User: How can a minibinder grip a surface where tyrosines and methionines lie among charged side chains and exposed backbone? The target is a gamma-crystallin M2-like protein from Euteleostomi.

Target: MGKIIFYEGKNFSGHHFECSNDCADLMCHFSHCNSIRVESGCFMIYENSNYTGNQYYLRRGEYPDFHHWMGVSDSVSSCRLIPKVSYCF

Starting binder: MKLKKKDLKIVEEGLPPNVILLDYDGKTFILLQKVNGGVYLRLEVNGKIIFPKKFIVKEKEFEKLLKMSKDELIEIFRKAGVEIEDDEE

Structure prediction before any mutation:
């Protein structure tokens, strides 16, 4: 399992939601995502629900605003855990 | 920051199809990712994201990058502003 934390505010501020696996609909947990921590595993995040729209590969690390994952907006609506490989943990 | 060419290794498995990753020392990585609008490059150091260049080539060119040797990829990285030293003996 992985660990990704979505923050509504920049610089890891505001409301947050933690996910450990695939999530097809993050919109029921937050409306805007302006920073992310990936604490374990690697994730693909998606602009739209159900793994659609622009997608961004995130390795373990800190992303203090959406420019850090090359996003164009604060829309993050689904995520997928990338299969376990040694360099993700 | 200057990277030594001999220490860069292409990661061969566990990656999404739109990602190329080079491992330098287990803490420093160069990532290329196809996104809408182009291919972007980021340098990652100890979980911190360095963005030396966005949209370094057009989106359609990503398939060519997948076929490149390490030497060819390094020239792409150098054009984008990543400092990579040739091997010294």

Model: It has to cover the nonpolar groups while giving partners to any polar groups it shields from water. The 89-residue binder approaches the site with its strands and loops. All structures and binding outcomes here are computed by a model that assesses predicted interfaces, not measured.

User: What does I49T, in binder strand 4, do?

Model: The modelled interface is about as good as before, so the starting design remains the parent, the best so far. Isoleucine rests against target Y63 and H68, which the smaller, polar threonine only grazes. Binder R42 gains contact with target M70 as binder K54 loses it.

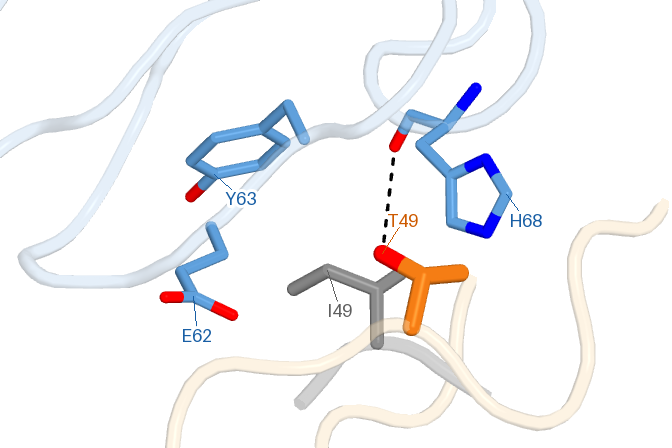
I49T beside target E62, Y63 and H68, with the old side chain gray, the new one orange and target residues blue. These views use one predicted model apiece and draw its polar contacts as dashes; the text follows the consensus of the predictions, so the two can differ.

User: And I49L with P52I, in the same strand?

Model: The modelled interface improves, and this candidate becomes the parent. Leucine keeps contact with target H68 but leaves Y63, while the new isoleucine brushes target H67 and M70, where proline had no stable contact. Binder R42 moves its hydrogen bond from the backbone of target Y57 to that of H68. Neither mutation can be credited alone.

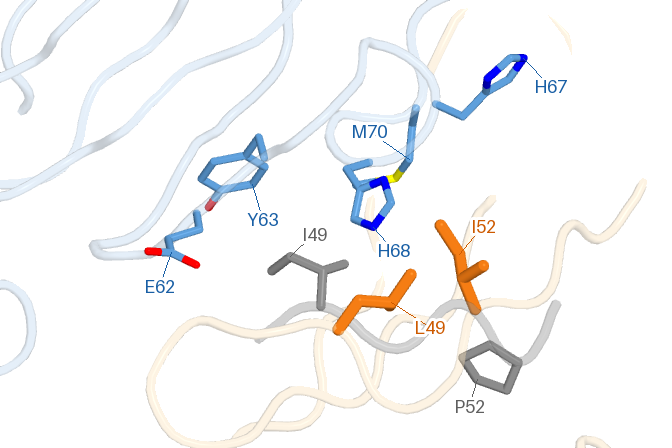
I49L and P52I with target Y63, H67, H68 and M70.

User: What about R42M in strand 3?

Model: It is predicted to destabilize the complex, so arginine stays. Methionine reaches target M70 but gives up contact with Y63 and the hydrogen bond to the H68 backbone. Its side chain cannot donate that bond, a plausible reason for the loss.

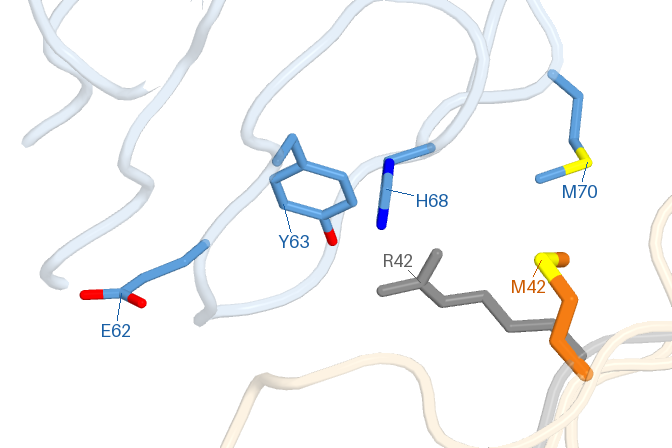
R42M with target Y63, H68 and M70.

User: How do L21F in strand 1 and E44D in strand 3 fare together?

Model: By the model, this candidate is far less likely to bind, and it is dropped. In the parent, L21 touches target R59 and Y87, and binder E44 forms a salt bridge with that arginine. A bulkier ring or shorter acid might disturb this, but the candidate cannot be placed reliably, leaving the cause open.

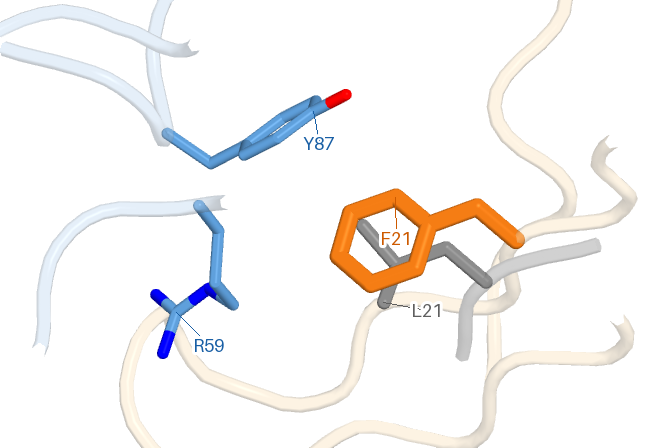
L21F with target R59 and Y87.

User: What of L15W in a loop, plus L31S in strand 2?

Model: The pair is predicted to destabilize the complex greatly, and the parent stands. Both leucines cover target Y57, and binder L15 also meets target Y87. Tryptophan adds bulk while serine removes nonpolar surface, but no trustworthy arrangement emerges to show the new contacts.

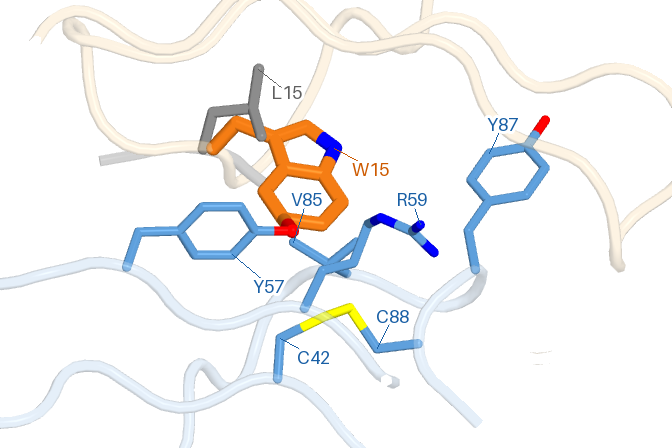
L15W with target Y57, R59 and Y87.

User: What happens with L21E in strand 1?

Model: This mutation is predicted to stabilize the complex and is carried forward. Glutamate loses leucine's contact with target Y87 but still lies along R59, and forms salt bridges with target R59 and K84. Binder E44 loses its own bridge, while binder L31 gains contact with target R59. Matching the local positive charge probably explains the benefit.

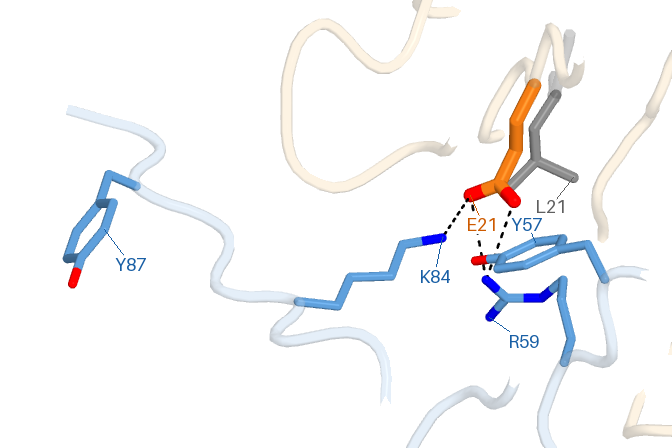
L21E with target Y57, R59, K84 and Y87.

User: And L49V in strand 4?

Model: The modelled interface deteriorates, so leucine is retained. Valine touches target Y63 as well as H68, but binder R42 shifts its hydrogen bond from the target's H68 backbone back to Y57. That shift may outweigh the added contact.

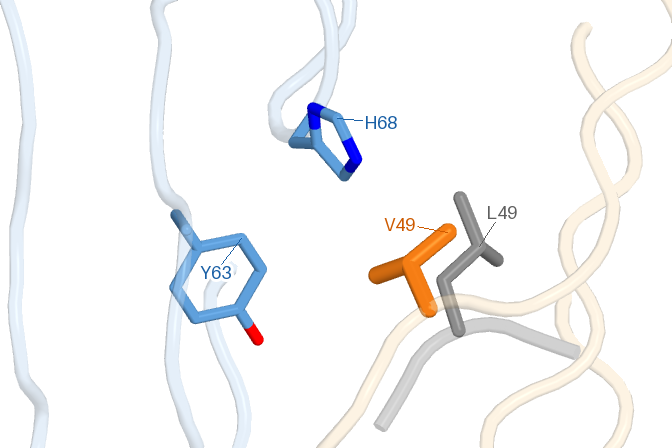
L49V with target Y63 and H68.

User: What does E44M do in strand 3?

Model: It makes binding much less likely, by the model, and is discarded. The parent's glutamate only skims target R59, whereas methionine settles against target Y63, and binder R42 again trades target H68 for Y57. The acid's charge may matter near these arginines even without a salt bridge.

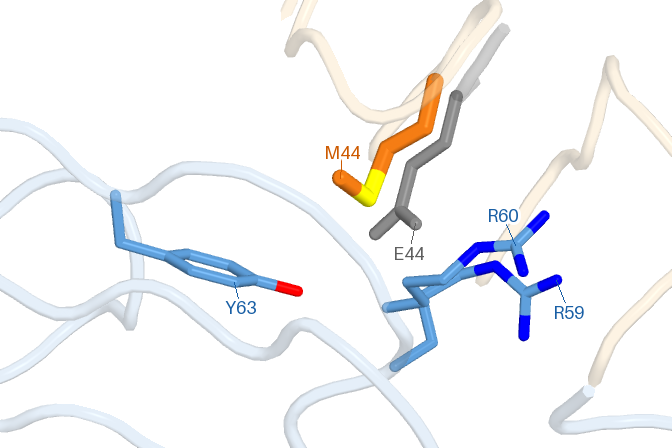
E44M with target R59, R60 and Y63.

User: How about L31I in strand 2?

Model: The modelled interface deteriorates sharply, leaving the parent in place. Leucine spans target Y57 and R59, but isoleucine holds only R59. Binder L15 also leaves target Y57, and binder R42 loses its bond to target H68. Branching nearer the backbone seems to spoil the fit, despite a new hydrogen bond from binder E21 to target Y57.

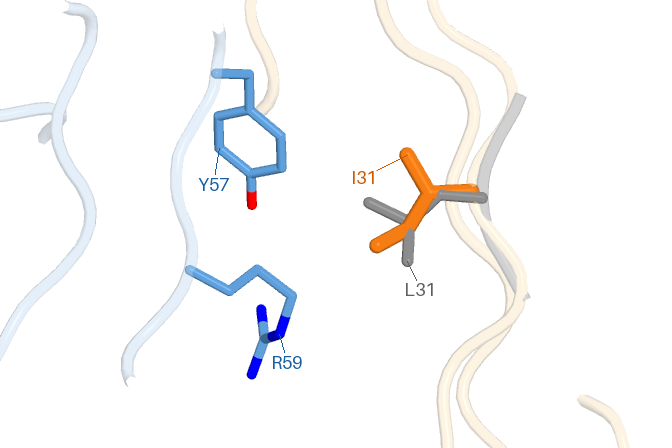
L31I with target Y57 and R59.

User: And D23E in strand 1?

Model: By the model, this candidate is more likely to bind, and it becomes the parent. The side chain grows by one methylene and keeps its charge. Neither acid makes a lasting contact with the target, so the contacts do not explain the gain.

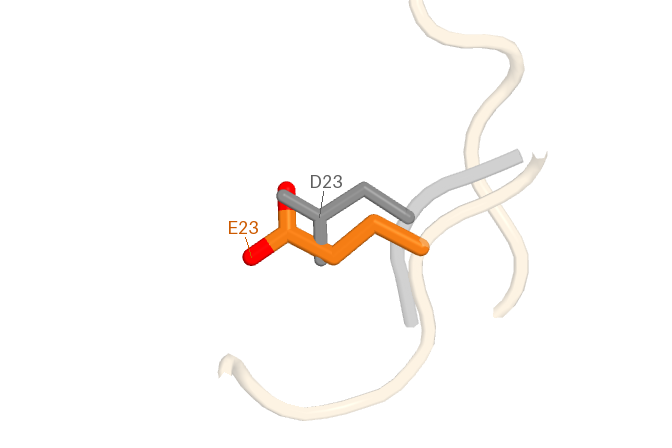
D23E, with no target residue near enough to draw.

User: What does L49V do in this parent?

Model: Here it is predicted to destabilize the complex severely, and is not kept. Valine again adds target Y63 to the H68 contact, while binder R42 switches to the target's Y57 backbone. Binder V35 also loses target M70, which may add to the cost.

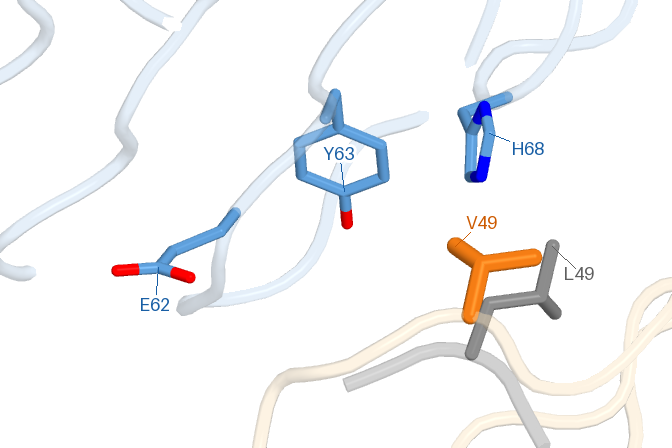
L49V with target E62, Y63 and H68.

User: What about F51R, also in strand 4?

Model: The modelled interface deteriorates greatly, so phenylalanine stays. Neither residue consistently touches the target, yet binder V35 loses target M70 and binder R42 swaps target H68 for Y57. Replacing an aromatic ring with a charge may act indirectly, by unsettling the binder's sheet.

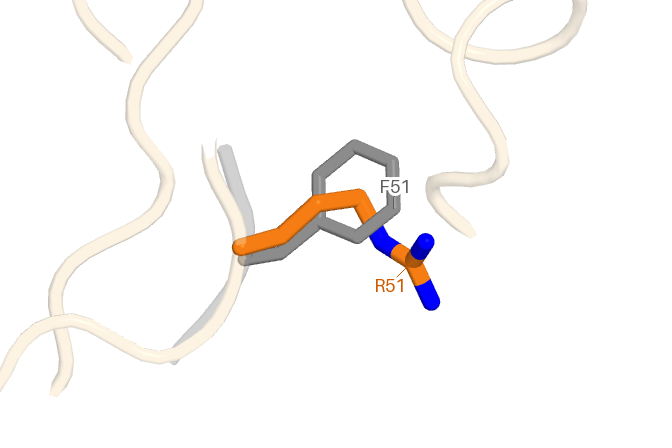
F51R, with no target residue within drawing range.

User: How does the loop mutation N18L fare?

Model: Binding becomes far less likely, by the model, and the parent is unchanged. Asparagine only brushes target M44, and the leucine candidate has no dependable docked structure. Asparagine often supports turns, so loop shape could be involved.

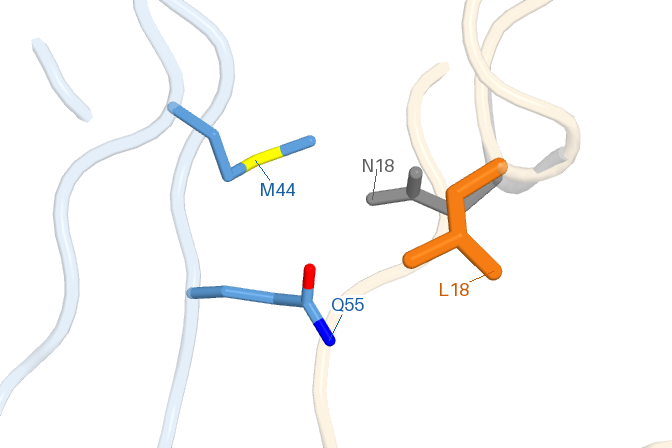
N18L with target M44 and Q55.

User: Suppose L31I comes with L66K, in helix 1?

Model: Together they are predicted to destabilize the complex strongly, and both are dropped. Binder position 66 has no regular target contact either way. Isoleucine keeps target Y57 and R59 this time, but binder L15, V35 and R42 lose their links to target Y57, M70 and H68, respectively. The earlier L31I result suggests that mutation could suffice.

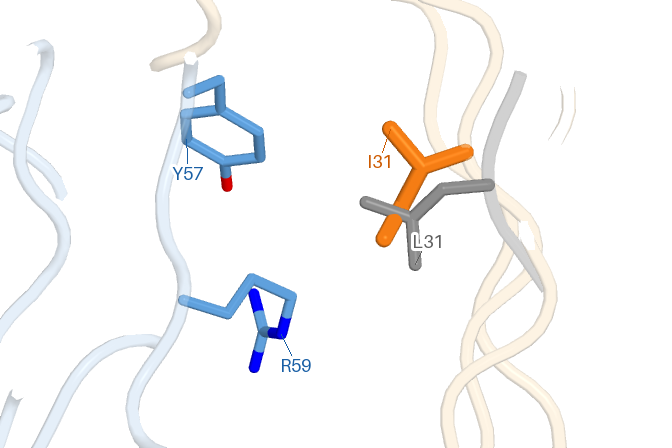
L31I with target Y57 and R59.

User: And G47A in a loop, with L49M in strand 4?

Model: The model rates this candidate much less likely to bind, so it is set aside. The parent's G47 makes a backbone-to-backbone hydrogen bond with target E62, and its L49 leans on target H68. Alanine may resist a turn that glycine allows, but the new binding geometry is uncertain and the two effects cannot be separated.

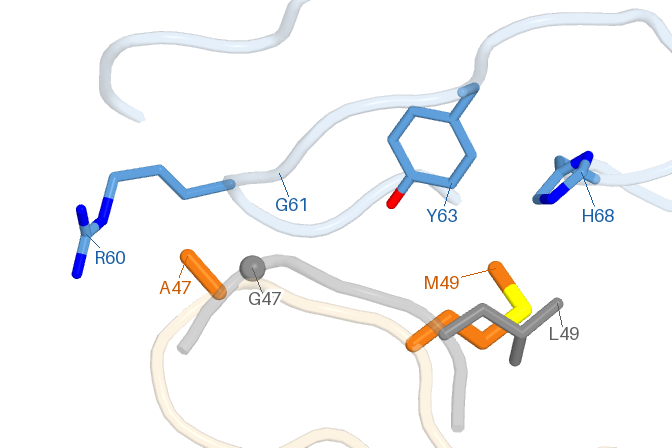
G47A and L49M with target R60, G61, Y63 and H68.

User: What does L22M do in strand 1?

Model: The modelled interface deteriorates steeply, and leucine remains. Neither side chain has a persistent target contact, and binder Q33 even gains one with target Y56. The contacts leave this result unexplained.

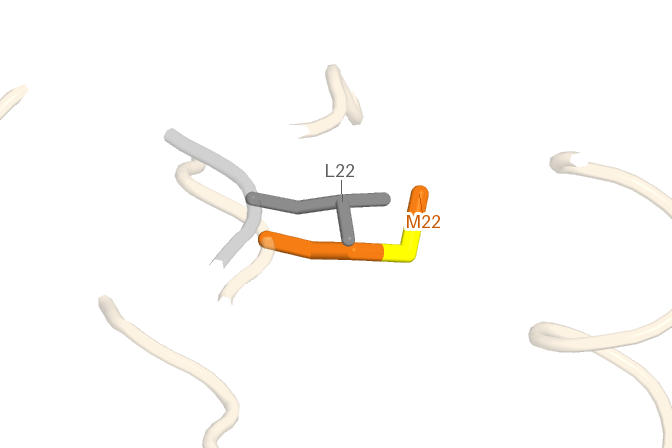
L22M, with no target residue close enough to show.

User: What about P16M, in the loop before strand 1?

Model: It is predicted to destabilize the complex greatly and is not adopted. Methionine keeps proline's contacts with target M44 and Y57 and adds I82, and polar contacts appear elsewhere, but binder L15 comes off target Y57. Proline's rigid ring may be what positions that neighboring leucine.

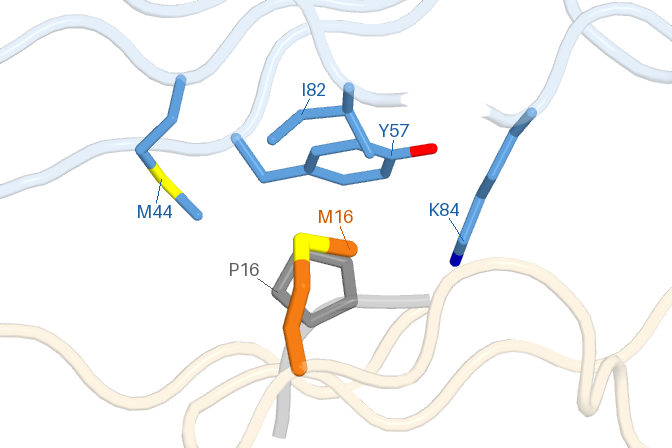
P16M with target M44, Y57, I82 and K84.

User: Which design is best overall, and what does this target want?

Model: The best carries L21E, D23E, I49L and P52I. By the model, it is far more likely to bind than the start, and its interface is predicted with confidence.

Final binder: MKLKKKDLKIVEEGLPPNVIELEYDGKTFILLQKVNGGVYLRLEVNGKLIFIKKFIVKEKEFEKLLKMSKDELIEIFRKAGVEIEDDEE

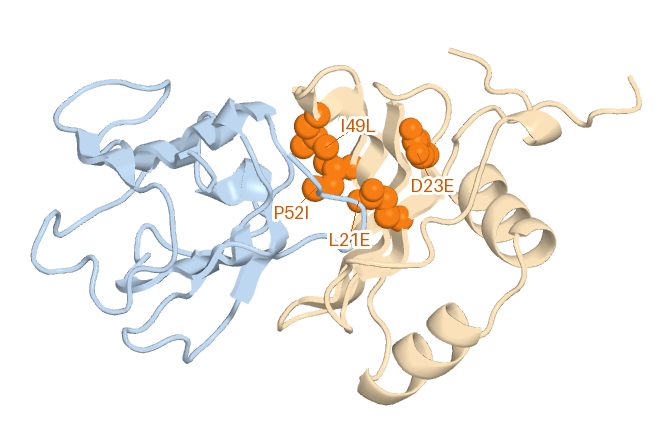
The final complex, with the target pale blue, the binder pale orange and side chains that differ from the start as orange spheres.

The predictions favor nonpolar cover for target Y57 from binder L15, P16, V19 and L31, and an acid at binder position 21 facing target R59, which binder F29 and L31 flank. Target M70 is surrounded by binder Q33, V35, Y40, R42 and I52. Hydrogen bonds reach the target backbone at Y57, H68 and E62 from binder Q33, R42 and G47, respectively. Beside target H68, leucine is preferred to valine at binder position 49.

On the binder, the predictions argue against isoleucine at 31, methionine at 16, 42 or 44, and changes that draw R42 away from target H68, even when they add contacts. They also favor keeping binder N18, L22, E23 and F51, although these touch the target little or not at all.